# Side-chain preferences of a minibinder against a sugar acetyltransferase

The target is a NeuD/PglB/VioB family sugar acetyltransferase from Bacillaceae.

Target sequence: MKRRLLLIGGGGHCKSILDSLYNIGDYQEIGIIDKPDNIGNKVLDTTIIGSDDDLEDLYNSGFTEAFVSVGTIDDFHFKLKIIKKLEKISFSFPNIIDPSATVSEYCKLTKGVFIGKSAIVNANATIGNFAIINSRAICEHDVSVGDCSHIAPGAIILGNVGIGKKTHIGAGSVIKQGLTIGSETLIGMGSNVVNNIGSHTIAYGNPCKVVGSL

Starting binder sequence: SLSKLEKAEILMDMMLFMSLLFKAYQENPNEETAKEMKKIVEEFLKNFFEMLGGLDESIAKEFKDELIELMENGGSVEELEELAEKYEKKVNS

A model of the two together, with the target as the first chain:
């Protein structure tokens, strides 16, 4: 089977995803979708080959798989819009798992998930649609990660933690076993989370405390 | 040690936190919240530089000073992004 993939967006996490895709080697062709002004530019060894206006034509040419990287919480409306457009055209959303990641056979992945270099996803973990488990992040046993959430590099999510939708766990943060972190929430990098954190908040520190609202 | 890609991801993570914190401050500005936000930013930047490890101390200090000045002068998210890009280039040069 000759698989062709479109990456939606040439900025943000695009380089990390491409690097993993090159290591996987399953795709005959990878193209990037970005603003029209950027068409022809390269990200690593991959070219921006079109914009949103070209999606249906590219689908008909053989690009039937798409990957939409989750951006900031502020980007969700735009990403939801493009995902709906891709679904209407009938794109599928593969999971992209770096070969160096350790992913338990007993976890449940959904669709559009990225699991980066040296990440660990342990038994009975559930990873929601379009979530990112970034480089060296650890999702321990029985962790749930909601849709569109990002576990940033080196973050450690200890056992039985639940993380809501559209939530960002900052790089290097550690979340104590058994806690609940709400939806649409940002935990700042390097935080030591020892209590539940509600939805729609910005929290930071050691110990981690709410420092703002979203 | 962190790879170039990992450092870039950590920089994007710093940018997300700072931009959302700036927006939260700008919705309810006053002298008390400004002081609290400055304290949070200073603690956050300390952890950011510790996490990056091996960053030249003079570059780190310059970035910190410029970021604090930008915050104190009511800088935009766009100005924050430009500053971060400047220092990303210095780190990678």
């Amino acid at each position: 089977m000759k698989r062709r993939l479109l990456l939606i967006g040439g900025g943000g996490h695009c380089k990390s995803i491409l690097d993993s895709l090159y290591n996987i080697g399953d795709y005959q062709e990878i193209g990037i979708i970005d603003k029209p002004d950027n068409i022809g530019n390269k990200v690593l060894d991959t070219t921006i080959i079109g914009s949103d206006d070209d999606l249906e034509d590219l689908y008909n040419s053989g690009f039937t798989e798409a990957f939409v990287s989750v951006g900031t919480i502020d980007d969700f409306h735009f990403k939801l819009k493009i995902i709906k457009k891709l679904e209407k055209i009938s794109f599928s959303f593969p999971n992209i798992i770096d070969p160096s990641a350790t992913v338990s056979e007993y976890c449940k992945l959904t669709k559009g998930v990225f699991i980066g270099k040296s990440a660990i996803v342990n038994a009975n973990a559930t990873i929601g649609n379009f979530a990112i488990i970034n480089s060296r992040a650890i999702c321990e046993h029985d962790v749930s990660v909601g849709d569109c959430s990002h576990i940033a590099p080196g973050a450690i999510i200890l056992g039985n933690v639940g993380i809501g939708k559209k939530t960002h766990i900052g790089a290097g943060s550690v979340i104590k076993q058994g806690l609940t972190i709400g939806s649409e929430t940002l935990i700042g990098m390097g935080s030591n989370v020892v209590n539940n954190i509600g939805s729609h908040t910005i929290a930071y520190g050691n110990p981690c405390k709410v420092v703002g609202s979203l | 040690s962190l790879s170039k890609l990992e450092k870039a991801e950590i920089l994007m993570d710093m940018m997300l936190f700072m931009s959302l914190l700036f927006k939260a401050y700008q919705e309810n500005p006053n002298e008390e919240t400004a002081k609290e936000m400055k304290k949070i930013v200073e603690e956050f930047l300390k952890n950011f530089f510790e996490m990056l490890g091996g960053l030249d101390e003079s570059i780190a200090k310059e970035f910190k000073d410029e970021l604090i000045e930008l915050m104190e002068n009511g800088g935009s998210v766009e100005e924050l992004e430009e500053l971060a890009e400047k220092y990303e280039k210095k780190v990678n040069s």

All structures and outcomes here are computational predictions of the interface, not measurements.

## 1. A8E, M14L and F44S

In the starting binder, A8 on helix 1 has no stable partner, M14 grazes target M189, and F44 on helix 2 covers target G188, M189 and Y204. Predicted affinity rises, and this mutant becomes the reference for further mutations. E8 forms a salt bridge with target K15, L14 rests against target M189, and S44 retains a backbone hydrogen bond to target Y204. Charge pairing, closer packing or reduced crowding could each contribute.

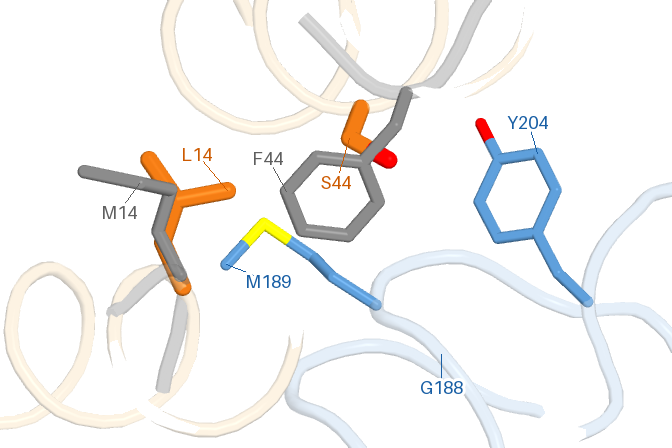
F44S and M14L beside target G188, M189 and Y204, with old side chains gray, new ones orange and target residues blue. The close-ups each come from a single predicted structure, whose polar contacts are dashed; a bond that most other predictions lack is treated as absent in the text.

## 2. L5Y, E6Y and F17T

Along helix 1, L5 touches target K15 and D19, E6 meets target S135 and pairs with R136, and F17 lies across target L186, G188, I202 and Y204. The mutant underperforms in silico and is dropped. Both tyrosines find contacts, but the R136 salt bridge disappears and T17 scarcely reaches the target. Uncovering that hydrophobic patch is a plausible cause.

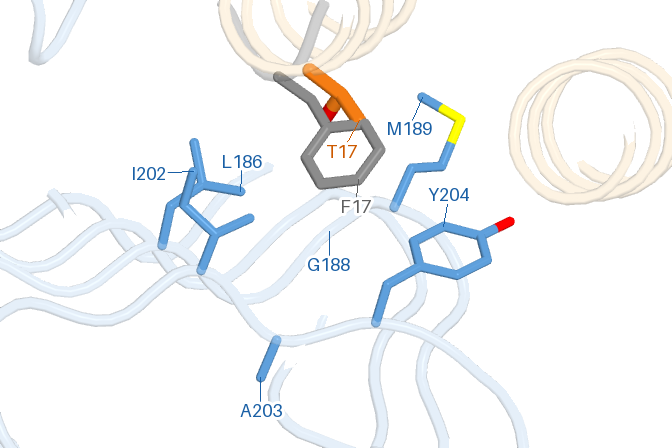
F17T with target L186, G188, M189, I202, A203 and Y204.

## 3. E6L, I10L and L16A

These helix 1 mutations replace E6, paired with target R136; I10, against target P153 and M189; and L16, against target H168 and L186. Predicted affinity is essentially unchanged, so the reference stays. Both new leucines meet target P153, while A16 makes little contact. Either the lost interactions are dispensable or the new packing offsets them.

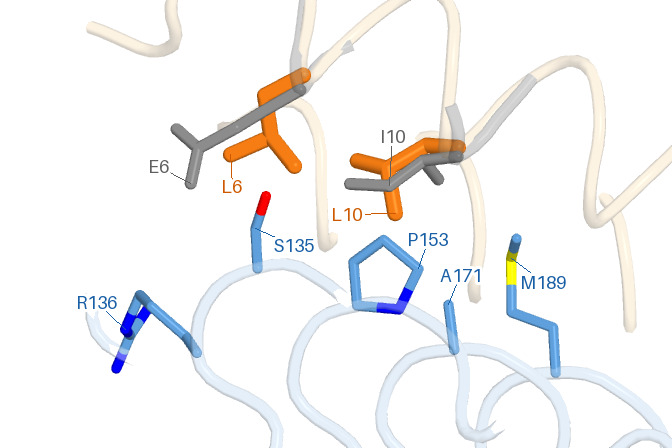
I10L and E6L near target S135, R136, P153 and M189.

## 4. N30T, I40V and E88M

Loop residue N30 has no lasting contact, I40 on helix 2 touches target Y204 and V211, and E88 on helix 4 pairs with target K15. By the model, binding is about equally likely, and the reference is retained. V40 keeps only Y204, and M88 loses the salt bridge, perhaps tolerably because binder E8 pairs with the same lysine.

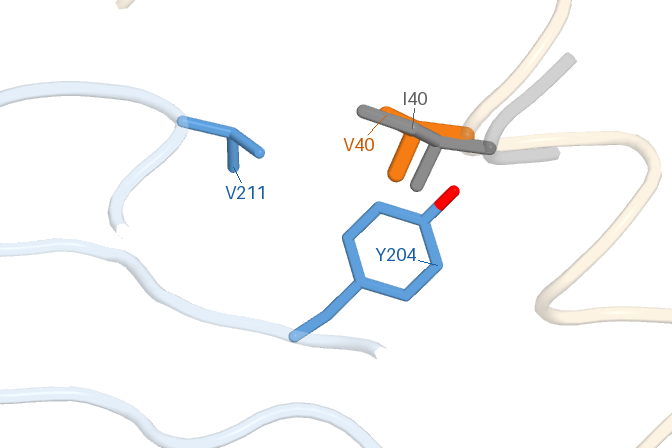
I40V beside target Y204 and V211.

## 5. L20A

L20 on helix 1 leans on target L186 and L214. Shortening it is predicted to stabilize the complex, giving a new reference. A20 touches target I202 instead. The gain belongs to this mutation alone, and may reflect an easier fit for a small side chain that also favors helices.

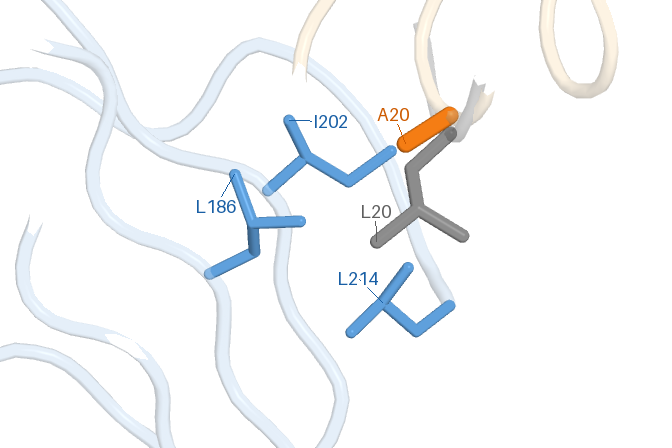
L20A among target L186, I202 and L214.

## 6. M51R

M51 on helix 2 contacts target A171, G172 and M189. The mutant roughly matches the reference in silico and is not adopted. R51 touches the same residues, suggesting that arginine's hydrocarbon stem can stand in for methionine.

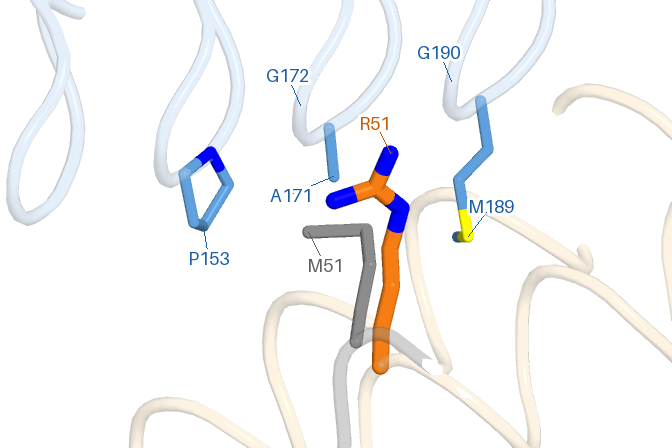
M51R near target A171, G172 and M189.

## 7. E8D, D13Q and L16T

On helix 1, E8 pairs with target K15, D13 hydrogen-bonds to target H168 and the A171 backbone, and L16 touches target T72, I73, H168 and L186. Predicted affinity falls sharply, and the reference stands. D8 loses the salt bridge, and T16 keeps only H168. Q13 bonds to target H150 and H168 but releases A171. That backbone bond may require a short side chain, although the losses cannot be separated.

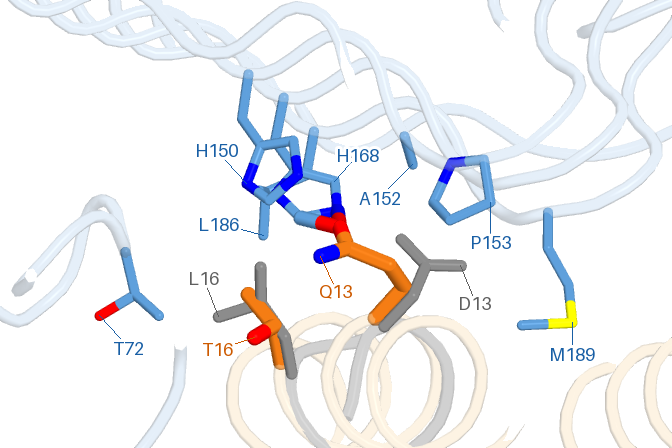
D13Q and L16T with target T72, H150, H168 and L186.

## 8. L5I, L16G and E88P

Binder L5 contacts target K15 and D19, L16 sits by target H168 and L186, and E88 pairs with K15. The mutant is less likely to bind, by the model, and is discarded. I5 shifts to target S16 and D19, G16 retains little contact, and P88 has none. Since alanine at 16 and methionine at 88 are tolerated in earlier mutants, helix disruption by glycine and proline seems likely.

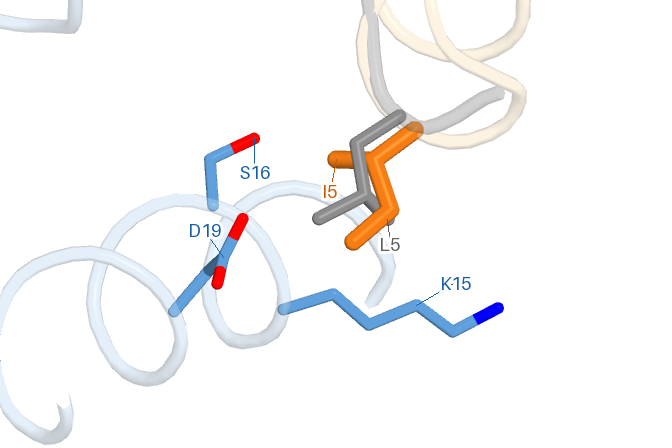
L5I beside target K15, S16 and D19.

## 9. L2K, D13E and L14A

Loop residue L2 brushes target R136, D13 bonds to target H168 and A171, and L14 touches target M189. The combination is predicted to destabilize the complex greatly and is not kept. K2 brings a positive charge near R136, A14 still meets M189, and E13 holds H168 but loses A171. Repulsion may contribute, but the parallel with D13Q suggests that an extra methylene fits poorly even when charge is conserved.

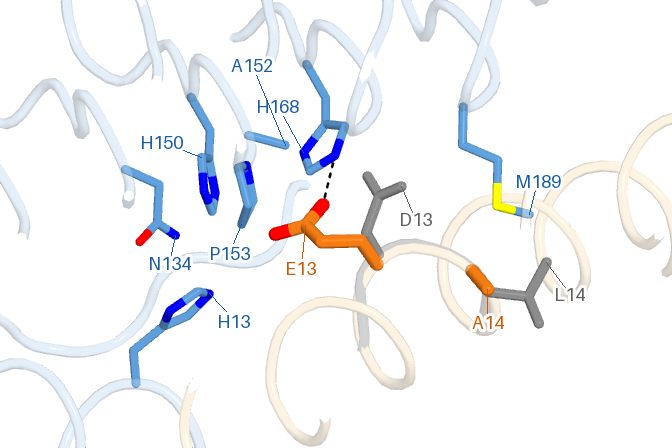
D13E and L14A near target A152, H168 and M189.

## 10. S44Y

In the reference, S44 on helix 2 only skims target M189 and Y204. Predicted affinity falls with tyrosine, so serine stays. Y44 lies against target G188, M189 and Y204 and bonds to the M189 backbone, yet binder I10 loses target P153 and A171, and D13 loses target G170. The ring probably gains its contacts by nudging helix 1 out of place.

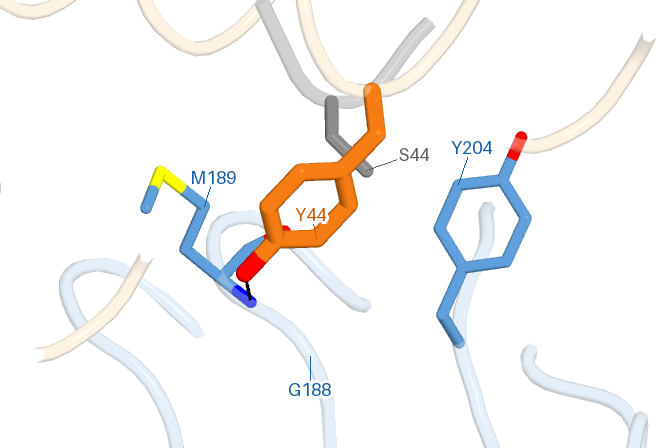
S44Y beside target G188, M189 and Y204.

## 11. L5Y, A20F and N47M

Binder L5 touches target K15 and D19, A20 meets target I202, and N47 on helix 2 bonds to the backbone of target M189. In silico the mutant underperforms, leaving the reference in place. Y5 adds target L44, F20 reaches target L186 and L214, and M47 trades the hydrogen bond for nonpolar contact. Renewed bulk at 20 may undo the benefit of L20A, though the other mutations could share the cost.

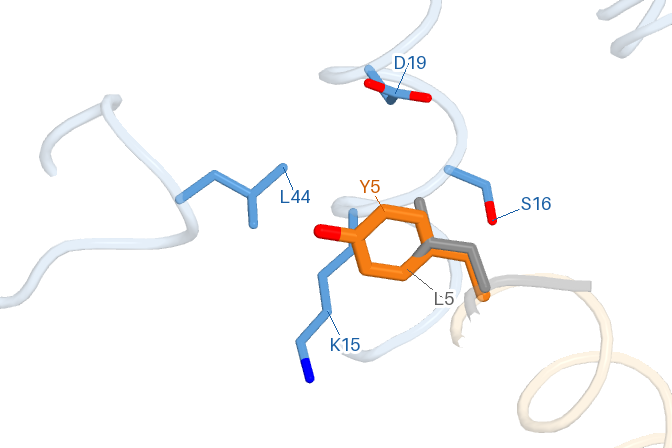
L5Y with target K15, S16, D19 and L44.

## 12. L5M, I40K and F48V

Binder L5 rests on target K15 and D19, while on helix 2, I40 touches target Y204 and V211 and F48 touches target M189. By the model, this mutant is far less likely to bind, and it is rejected. No reliable binding arrangement emerges, so contacts cannot explain the result.

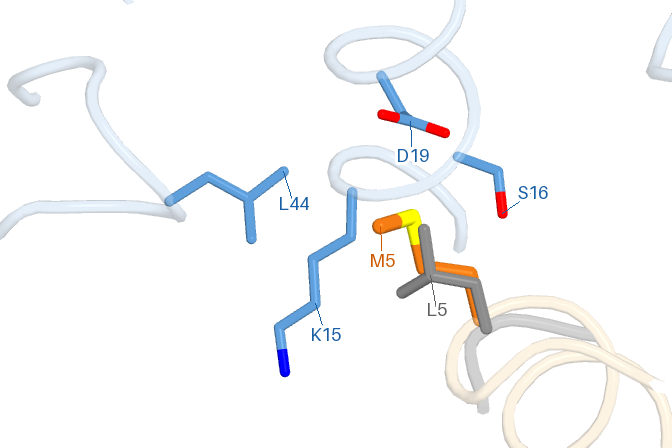
L5M with target K15, S16, D19 and L44.

## 13. L2M, E6N and I40P

Binder L2 lightly touches target R136, E6 pairs with that arginine, and I40 contacts target Y204 and V211. Predicted affinity falls steeply, and the reference is unchanged. M2 has no stable partner, N6 exchanges the salt bridge for a hydrogen bond to target S135, and P40 keeps only Y204. Mutants 3 and 4 tolerate similar losses, so proline distorting helix 2 is a reasonable suspect.

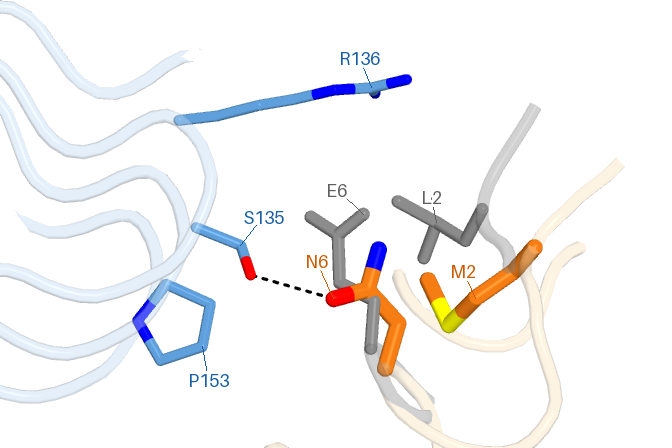
E6N and L2M near target S135, R136 and P153.

## 14. I10V, A24L and N30T

On helix 1, I10 contacts target P153 and A171 and A24 hardly reaches target I202; N30 has no target partner. The mutant outperforms the reference in silico and replaces it. V10 adds target M189, L24 settles against target I202 and G212, and binder S1 and L2 engage target R136. T30 remains uninvolved, so better hydrophobic fit at 10, 24 or both is the likely reason.

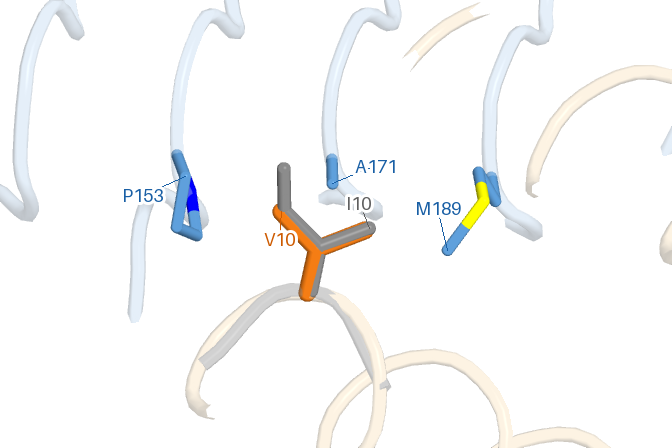
I10V among target P153, A171 and M189.

## 15. E72I

E72 on helix 3 makes no persistent target contact. Predicted affinity stays about level, and the mutation is not carried forward. I72 is equally unengaged, which probably explains the indifference.

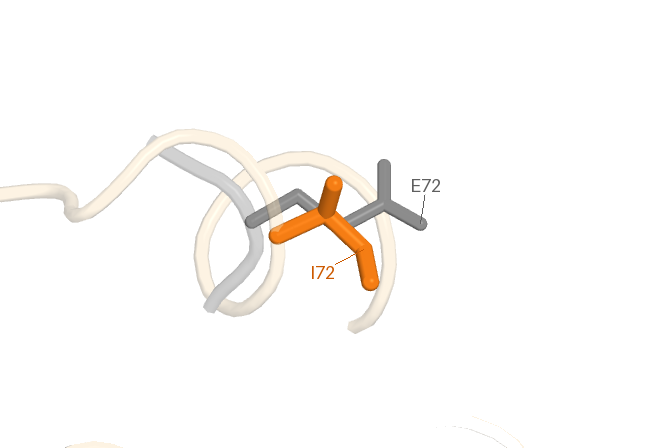
E72I, with no target residue close enough to draw.

## 16. E9V, M15I and I40V

On helix 1, E9 hydrogen-bonds to target H13, S16 and N134, and M15 touches target I73; I40 meets target Y204 and V211. The mutations are predicted to destabilize the complex severely and are discarded. V9 touches only target P153, I15 disengages, V40 loses V211, and binder S1 and L2 release target R136. With I40V tolerated in mutant 4, valine's inability to replace the E9 hydrogen bonds is the likeliest cause.

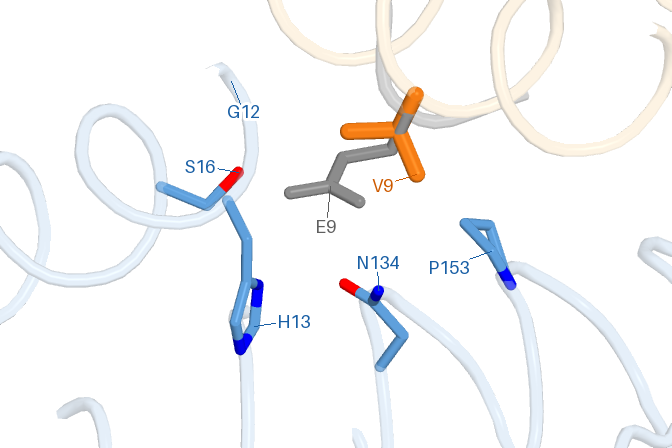
E9V near target H13, S16, N134 and P153.

## What the target favors

The best design is mutant 14, which far outperforms the starting binder in silico and carries A8E, I10V, M14L, L20A, A24L, N30T and F44S.

Final binder sequence: SLSKLEKEEVLMDLMLFMSALFKLYQENPTEETAKEMKKIVEESLKNFFEMLGGLDESIAKEFKDELIELMENGGSVEELEELAEKYEKKVNS

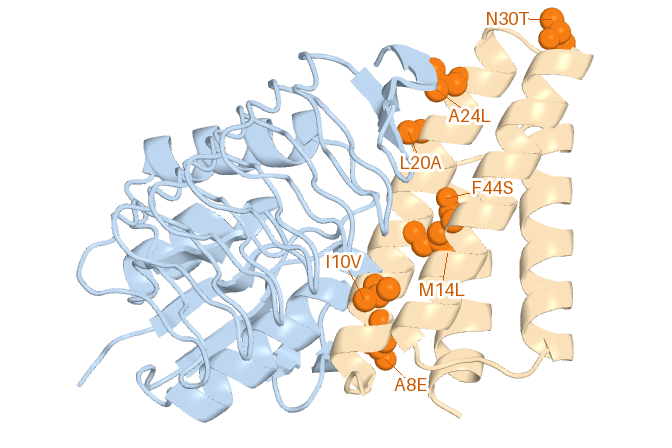
The final complex, with the target pale blue, the binder pale orange and side chains that differ from the start as orange spheres.

The predictions favor a first helix with precisely sized acidic residues: E9 for target H13, S16 and N134, and D13 for target H168 and the A171 backbone. Every mutant altering either fares far worse, although each also carries other mutations. Binder E6, E8 and E88 complement target R136 and K15, but the E6 and E88 salt bridges appear replaceable.

Hydrophobic positions favor matched size: valine at 10 between target P153, A171 and M189, phenylalanine at 17 across target L186, I202 and Y204, and leucine at 24 against target I202. On helix 2, I40, F48 and M51 extend this cover over target Y204 and M189, with valine tolerated at 40 and arginine at 51.

The clearest evidence, from single mutations, favors small side chains at binder positions 20 and 44, even where larger ones touch more of the target. The predictions disfavor bulk there and, less directly, a longer residue at 13, a positive charge beside target R136, and glycine or proline within the contacting helices.